Interviewer: The target is a Sphingomonadales protein annotated as containing the C-terminal domain of the replication initiator DnaA. Its site is a mostly helical surface with nonpolar and charged side chains, and we start from a 65-residue minibinder.

Target sequence: MLSGSRSHDHGRRKRRMRTLIPVEKLVDGASFMFGMLPEVITGRSRQARIFRARSSVALAARVAGYSYPQIGLQLGRDHKVIMNACDRAEEFYRKDPLFKRRCDMLIGMARNFQEAANDNDPAKENGSAAAGNECAAII

Starting binder: SSLLIKMAIRFIELAKWFMEELNLPPKKEKKVLRFFRRMFKIMMKEWLSGDGEEESEDEEEEDEE

Modelled complex:
């Protein structure tokens, strides 16, 4: 029994965006926490300390809601490489308290961003007067 | 010496971006700023206390071919 006939009208749905923190910003956070430049994290080095930082970004992005292929697109890697990085990050997470703390901070940053972005019920309505569609001269 | 300053500046820019992107009301802005302040404080403590970063070399991540 297939009940998966969900709506396929892309663009017809008024805008079903989930605002996720950009992966670039997770890289920036990891840059701060691991003490290396963002381009080092996204680069091609396989050095252990760099790989740890990169794997923390991959794991945090996964937890934030990105798919492995989406993370791969952002990090310039195939999705299977990202799956491996996440597996290694989970291992580091269990074994290394410092790594765990750094991952927790990245994940918390993503959570705070996404909760704030999605908690937008009345924020717009308060000032509603600012609609100002006509305010601007044509100019 | 200047590396720490550069990292602090990047962190501040990250926090500013966060708040500008979301255009948060003041109440939520305070909550977000509190999170960033806590994050900064924790990391500065870790940087100042040094490290013991012990790593096994060569974690080859396989860039699939």
């Amino acid at each position: 029994m297939l009940s998966g006939s969900r709506s396929h009208d892309h663009g017809r749905r008024k805008r079903r965006m989930r605002t996720l923190i950009p992966v670039e910003k997770l890289v920036d956070g990891a840059s701060f926490m691991f003490g290396m430049l963002p381009e080092v994290i996204t680069g091609r080095s396989r050095q252990a300390r760099i790989f740890r930082a990169r794997s923390s970004v991959a794991l945090a992005a996964r937890v934030a809601g990105y798919s492995y292929p989406q993370i791969g697109l952002q990090l310039g890697r195939d999705h299977k490489v990202i799956m491996n990085a996440c597996d290694r990050a989970e291992e580091f997470y269990r074994k290394d308290p410092l790594f765990k703390r750094r991952c927790d901070m990245l994940i918390g940053m993503a959570r705070n961003f996404q909760e704030a972005a999605n908690d937008n019920d009345p924020a717009k309505e308060n000032g509603s007067a600012a609609a100002g569609n006509e305010c601007a001269a044509i100019i | 010496s200047s590396l720490l300053i550069k990292m602090a500046i990047r962190f501040i820019e990250l926090a500013k971006w966060f708040m500008e992107e979301l255009n948060l009301p003041p109440k939520k802005e305070k909550k977000v700023l509190r999170f960033f302040r806590r994050m900064f404080k924790i990391m500065m403590k870790e940087w100042l206390s040094g490290d013991g970063e012990e790593e096994s070399e060569d974690e080859e991540e396989e860039d699939e071919e």

Designer: Every structure here is computed, and each effect on binding comes from calculation rather than experiment.

Interviewer: In the binder's second helix, Phe35 rests against target Gly108 and Met109. Explain what glycine in place of Phe35 does to binding.

Designer: It enhances predicted binding, and this becomes the running best. Glycine makes no steady contact, while binder Met39 trades target Met33 for Met109. The ring may have been crowding the target's helix.

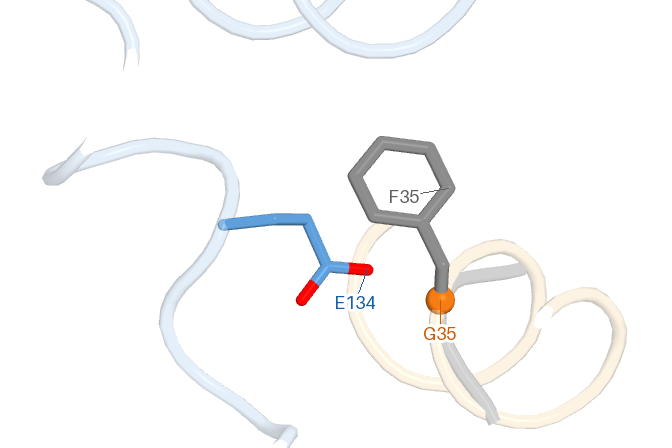
Glycine in place of Phe35 near target Glu134, with the old binder laid onto the new pose, the old side chain gray, the new residue orange and the target blue. Throughout, dashed lines are the polar contacts of just the one model drawn; the description keeps to bonds found in a majority of the models.

Interviewer: Phe18, in the first helix, lies against target Asn112 and Phe113. Does alanine in place of Phe18 help or hurt?

Designer: It helps in the prediction, so it joins Gly35 in the running best. Alanine still touches target Phe113, and a methyl group may be all this spot needs, though the contacts don't fully explain the gain.

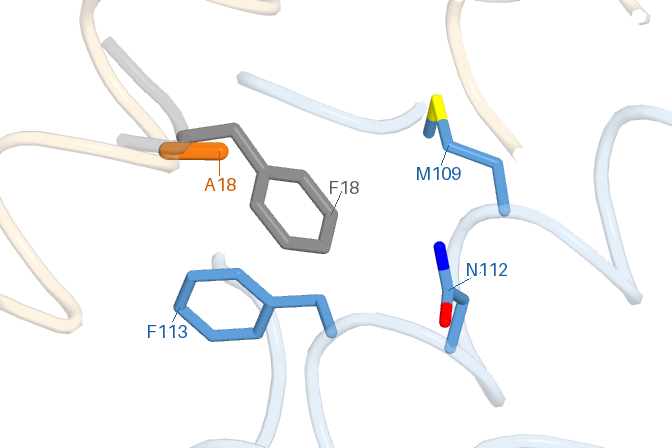
Alanine in place of Phe18, with target Met109, Asn112 and Phe113.

Interviewer: Suppose we introduce leucine in place of Met7, phenylalanine in place of Leu14 and phenylalanine in place of Ala18. On the target, Met7 touches Phe32, Gly35 and Met36; Leu14 touches Lys25, Asp28 and Met109; and Ala18 touches Phe113. What happens?

Designer: Predicted binding decreases sharply. Leu7 keeps only target Phe32, and although both rings add contacts, the binder shifts and its second helix loses some of its hold. Added bulk may be responsible, but no single replacement can be blamed.

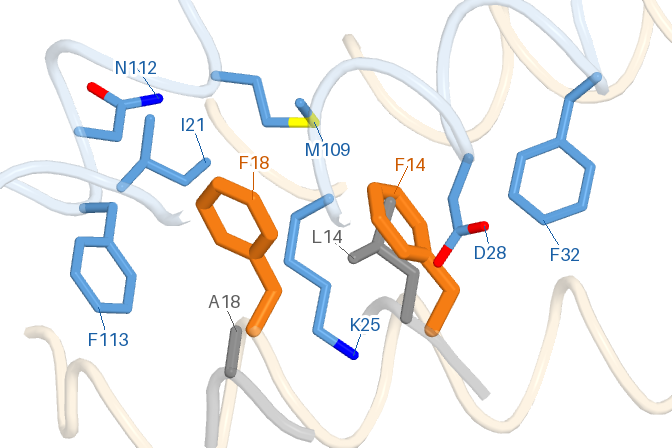
Phenylalanine in place of Leu14 and Ala18, with target Lys25, Phe32, Met109 and Phe113.

Interviewer: Binder Phe11 sits against target Phe32, binder Val32 grazes target Asn112 and Ala116, and Ser56, in the binder's tail, brushes target Ala48. Is binding preserved with tyrosine in place of Phe11, alanine in place of Val32 and proline in place of Ser56?

Designer: No, it's predicted to be reduced. Tyr11 still meets target Phe32, Ala32 makes a backbone hydrogen bond to target Asn112, and Pro56 has no steady partner. The tyrosine hydroxyl may suit its oily surroundings poorly, but the effects can't be separated.

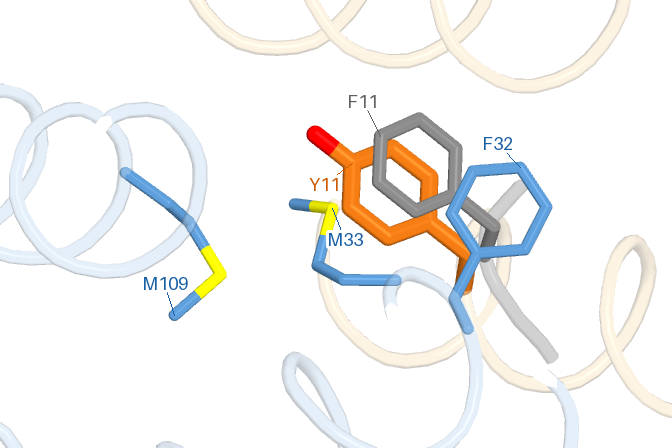
Tyrosine in place of Phe11, with target Phe32, Met33 and Met109.

Interviewer: With just isoleucine in place of Phe11, the neighbor of target Phe32, is the design expected to bind less well than the running best?

Designer: Yes, much weaker binding is predicted. Isoleucine reaches target Phe32, but binder Met44 and Trp47 lose their contacts with it. A branched side chain probably cannot support this cluster as a flat ring does.

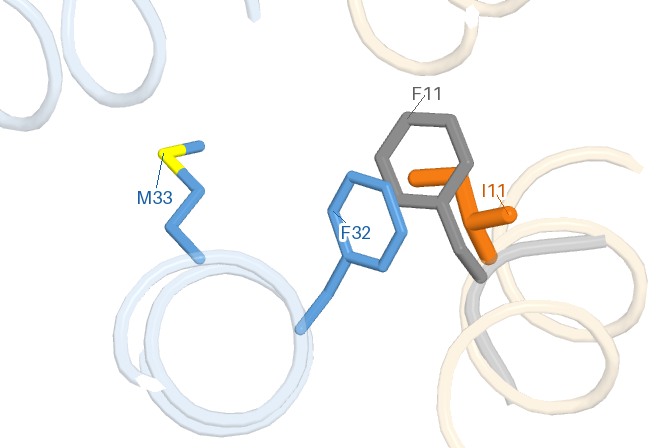
Isoleucine in place of Phe11, with target Phe32 and Met33.

Interviewer: Next come leucine in place of Phe11, arginine in place of Lys28 and arginine in place of Glu61. On the target, Phe11 contacts Phe32, Lys28 skims Asp119 and Asn120, and Glu61 pairs with Arg88 while touching Ala48, Phe51 and Phe92. Explain their effect.

Designer: They greatly impair predicted binding. Leu11 stays on target Phe32, Arg28 only brushes target Asn120, and Arg61 loses the salt bridge. Both the missing ring and the reversed charge could contribute.

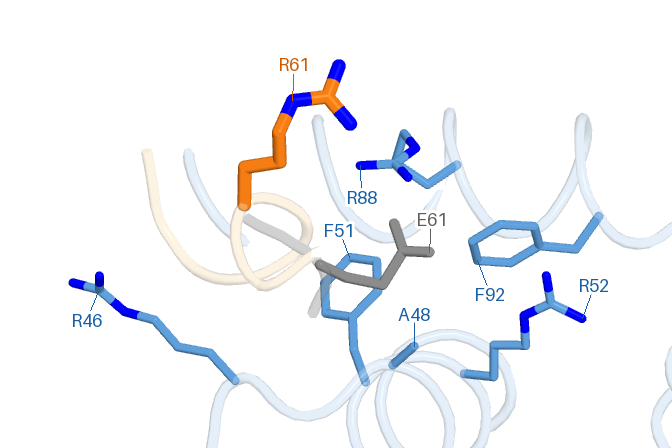
Arginine in place of Glu61, with target Ala48, Phe51, Arg88 and Phe92.

Interviewer: Asp63, in the tail, touches target Arg46 and forms a salt bridge with target Arg77. Does arginine in place of Asp63 help or hurt?

Designer: Neither, by the prediction, so the running best stands. Arginine finds no steady partner, and binder Glu62 takes over at target Arg46. The acidic tail seems able to rearrange.

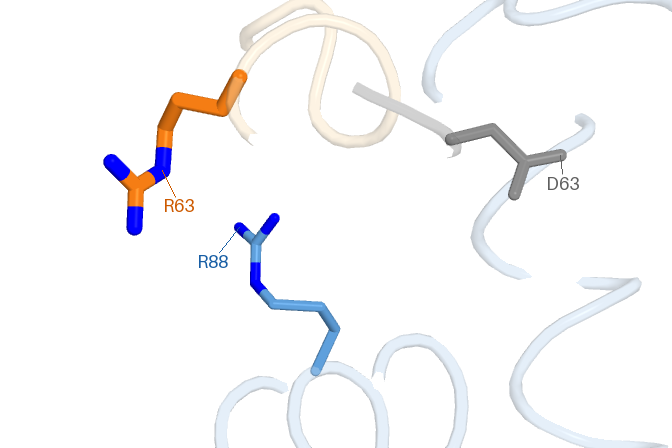
Arginine in place of Asp63, with target Arg88 and the old binder laid onto the new pose.

Interviewer: Leu14 lies among target Lys25, Asp28 and Met109. What happens if we introduce only phenylalanine in place of Leu14?

Designer: Predicted binding decreases steeply. The ring gains target Ile21 and loses Asp28, the binder shifts, and its Phe40 and Met44 leave target Phe32. The space probably fits leucine but not a larger ring.

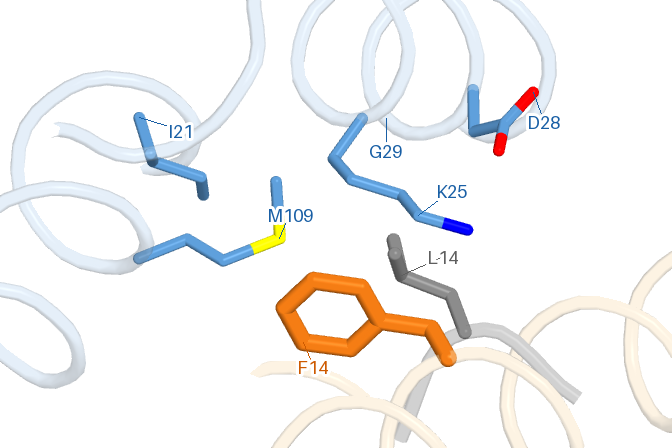
Phenylalanine in place of Leu14, with target Ile21, Lys25, Asp28 and Met109.

Interviewer: Is binding preserved with lysine in place of Phe11, which lies against target Phe32?

Designer: No, the prediction is far poorer, and the binder can't be placed with confidence. That leaves no contacts to interpret, but burying a charge in a nonpolar patch would be costly.

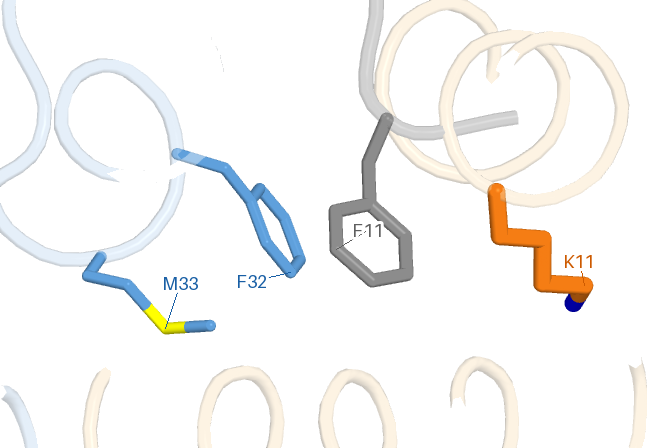
Lysine in place of Phe11, laid onto the earlier pose, with target Phe32 and Met33.

Interviewer: Binder Phe40 also leans on target Phe32. With methionine in place of Phe40, is the design expected to bind less well than the running best?

Designer: Yes, weaker binding is predicted. Methionine keeps the contact, but binder Met44 loses its own, and binder Trp47 loses a hydrogen bond to the backbone of target Phe32. A rigid ring may organize its neighbors better than a flexible chain.

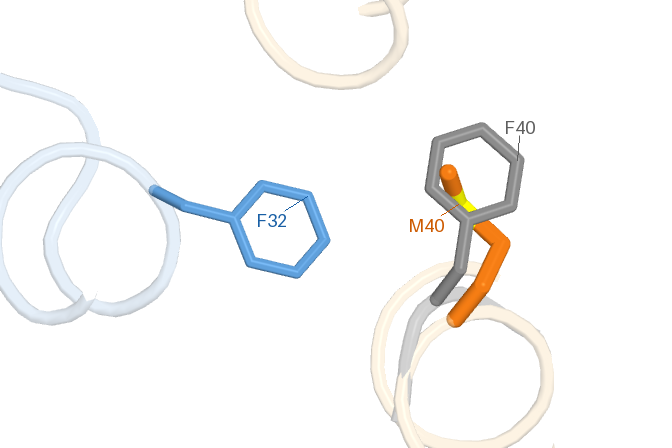
Methionine in place of Phe40, with target Phe32.

Interviewer: Glu46, late in the second helix, forms a salt bridge with target Arg101. Explain what glycine in place of Glu46 does.

Designer: It severely impairs predicted binding. Glycine has no steady contact, and new tail contacts don't compensate. Losing the charge pair probably matters, and glycine may also loosen the helix.

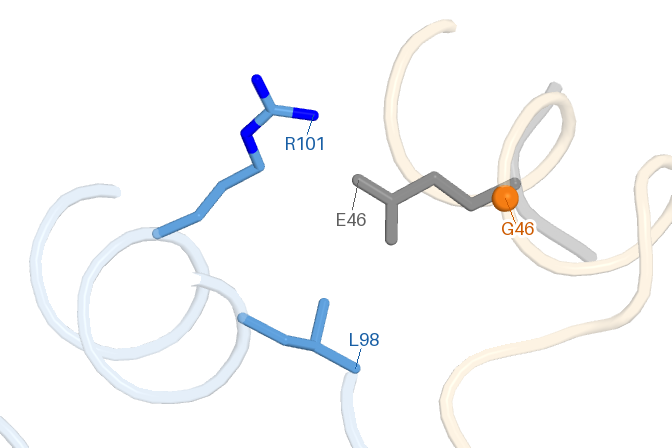
Glycine in place of Glu46, with target Leu98 and Arg101.

Interviewer: Take tyrosine in place of Met39, tryptophan in place of Met44 and aspartate in place of Glu62. On the target, Met39 touches Met33, Met105 and Met109; Met44 touches Phe32; and Glu62 grazes Phe51 and Asn84. Do they help or hurt?

Designer: They help predicted binding, and all three enter the running best. Tyr39 keeps the methionine contacts and adds target Gly108, Trp44 only skims target Phe32, and Asp62 makes a backbone hydrogen bond to target Asn84. Binder Phe11 also gains target Met33. Tyrosine may cover the methionines better, but the credit belongs to the set.

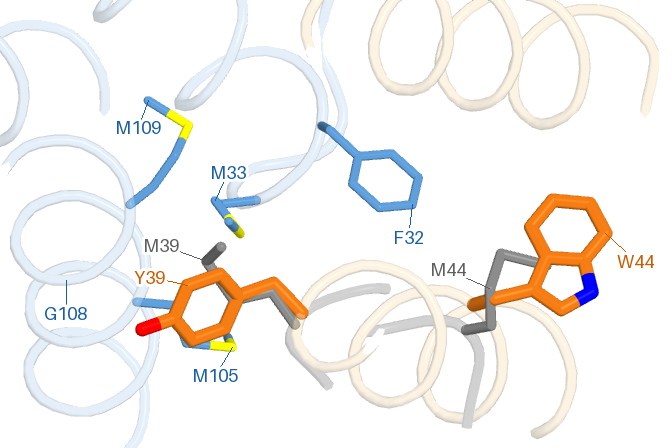
Tyrosine in place of Met39 and tryptophan in place of Met44, with target Phe32, Met33, Met105, Gly108 and Met109.

Interviewer: Binder Gly35 now just brushes target Asn112. What happens if we introduce phenylalanine in place of Gly35?

Designer: Predicted binding decreases heavily. The ring lies on target Met105, Gly108 and Met109, but binder Arg10 loses its salt bridge to target Asp28, and binder Phe11 loses target Met33. Bulk here may prop the binder away from better contacts.

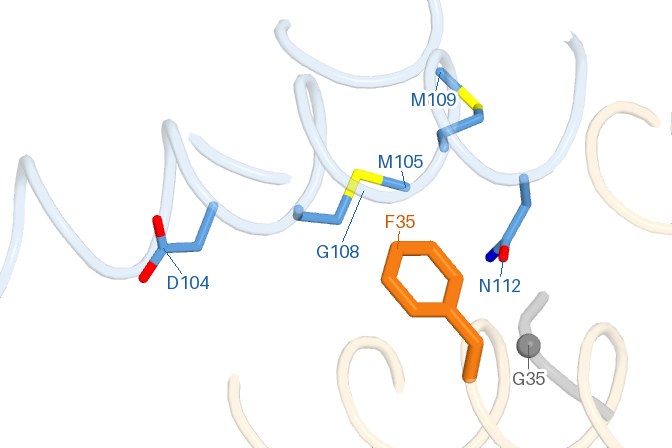
Phenylalanine in place of Gly35, with target Met105, Gly108, Met109 and Asn112.

Interviewer: In this running best, Leu14 still touches target Lys25, Asp28 and Met109. Is binding preserved with phenylalanine in place of Leu14?

Designer: No, it's greatly reduced in the prediction. The ring again swaps target Asp28 for Ile21, and binder Phe11 and Tyr39 both lose target Met33. The size limit seems to persist.

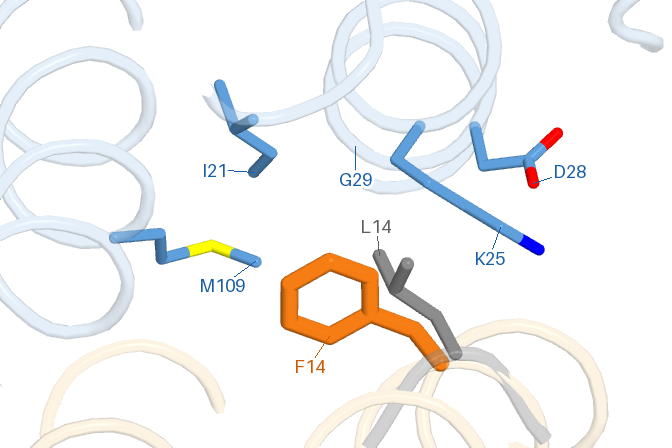
Phenylalanine in place of Leu14, with target Ile21, Lys25, Asp28 and Met109.

Interviewer: Glu59, in the tail, lightly touches target Gln47 and Ala48. With methionine in place of Glu59, is the design expected to bind less well than the running best?

Designer: No, comparable binding is predicted, and the running best stays. Methionine only grazes target Ala48. Some polar contacts elsewhere in the tail disappear, which suggests they contribute little.

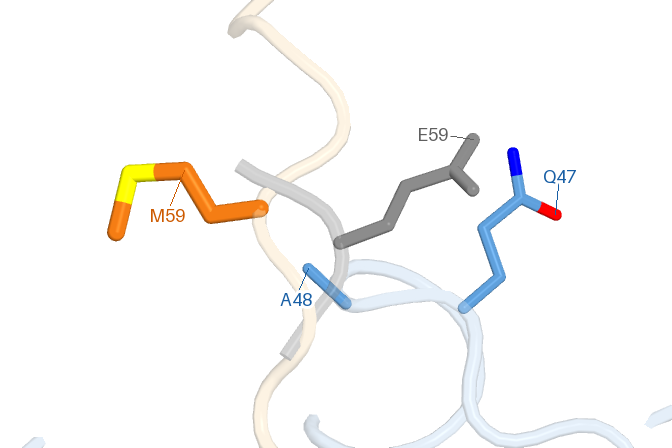
Methionine in place of Glu59, with target Gln47 and Ala48.

Interviewer: Binder Asp63 now touches target Phe51 and pairs with target Arg54 and Arg77. Explain what glutamine in place of Asp63 does.

Designer: It leaves predicted binding about unchanged and isn't kept. Glutamine merely brushes target Arg46. As with arginine here, the salt bridges appear dispensable, perhaps because the tail is mobile.

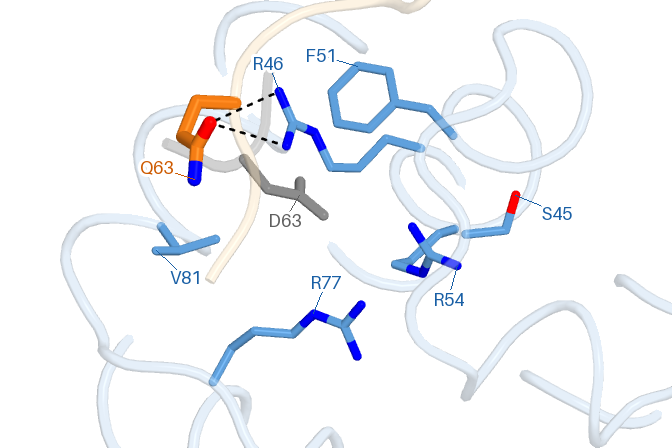
Glutamine in place of Asp63, with target Arg46, Phe51, Arg54 and Arg77.

Interviewer: Binder Trp47 covers target Phe32, Phe34 and Gly35 and hydrogen-bonds to the Phe32 backbone. Does aspartate in place of Trp47 help or hurt?

Designer: It hurts badly in the prediction, and no reliable arrangement of the complex emerges. Aspartate presumably fails because it offers neither the indole's broad surface nor its hydrogen-bond donor.

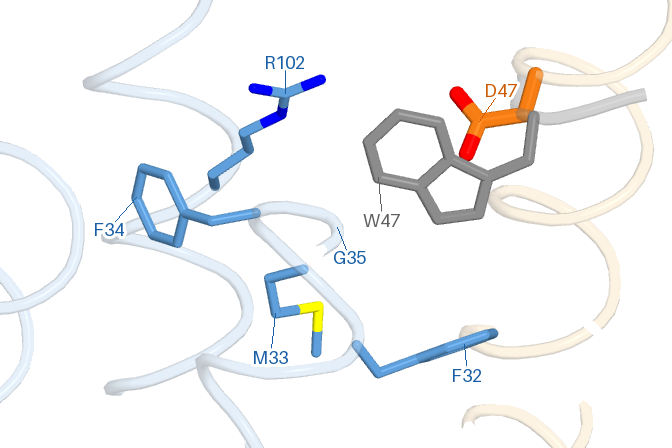
Aspartate in place of Trp47, laid onto the earlier pose, with target Phe32, Phe34 and Gly35.

Interviewer: Phe11 now contacts both target Phe32 and Met33. What happens if we introduce valine in place of Phe11?

Designer: Predicted binding decreases sharply. Valine makes no steady contact, and binder Leu3 and Met7 lose contacts along the target's loop from Gly35 to Leu37. With the other replacements here, that suggests the position needs both reach and a nonpolar ring.

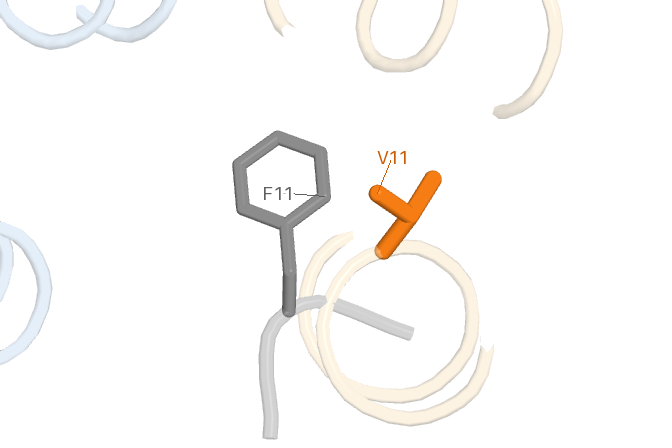
Valine in place of Phe11, with the old binder laid onto the new pose and no target residue near enough to draw.

Interviewer: Glu60, in the tail, grazes target Arg46. Is binding preserved with aspartate in place of Glu60?

Designer: Yes, it's essentially preserved in the prediction, and the running best stands. Asp60 has no steady partner, while binder Asp58 pairs with target Arg52. The tail's acids seem to stand in for one another.

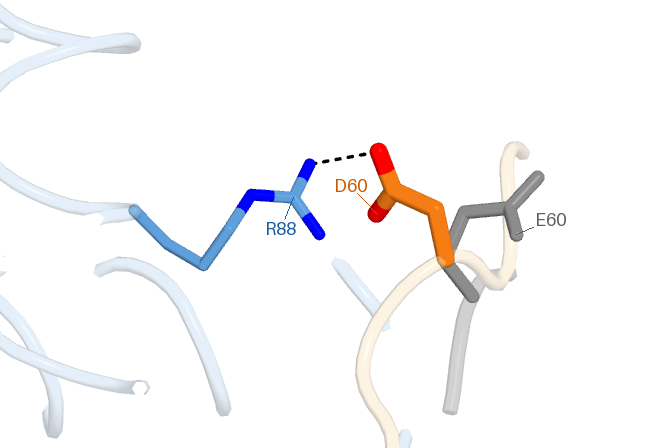
Aspartate in place of Glu60, with target Arg88.

Interviewer: Which design is best overall?

Designer: The one carrying Ala18, Gly35, Tyr39, Trp44 and Asp62. Its interface is modelled confidently, and it is predicted to bind far better than the start.

Final binder: SSLLIKMAIRFIELAKWAMEELNLPPKKEKKVLRGFRRYFKIMWKEWLSGDGEEESEDEEEDDEE

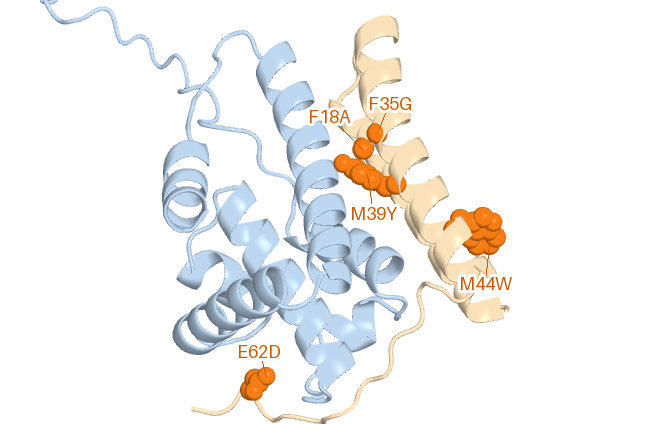
The final complex, with the target pale blue, the binder pale orange and side chains that differ from the start as orange spheres.

Interviewer: What does this target want from a binder?

Designer: The predictions favor an aromatic cluster around target Phe32, made of binder Phe11, Phe40 and Trp47, with the tryptophan also bonding to the target's backbone. They favor leucine at binder position 14 and glutamate at 46, facing target Arg101. Small residues are preferred at binder positions 18 and 35, against the target helix bearing Met109 and Phe113. Tyr39 covers the target's methionines, though it was favored only alongside Trp44 and Asp62.

They disfavor phenylalanine at binder positions 14, 18 and 35, smaller or charged residues in the aromatic cluster, and glycine at 46. Single replacements at tail positions 59, 60 and 63 make little predicted difference, so the fit of the two helices deserves attention first.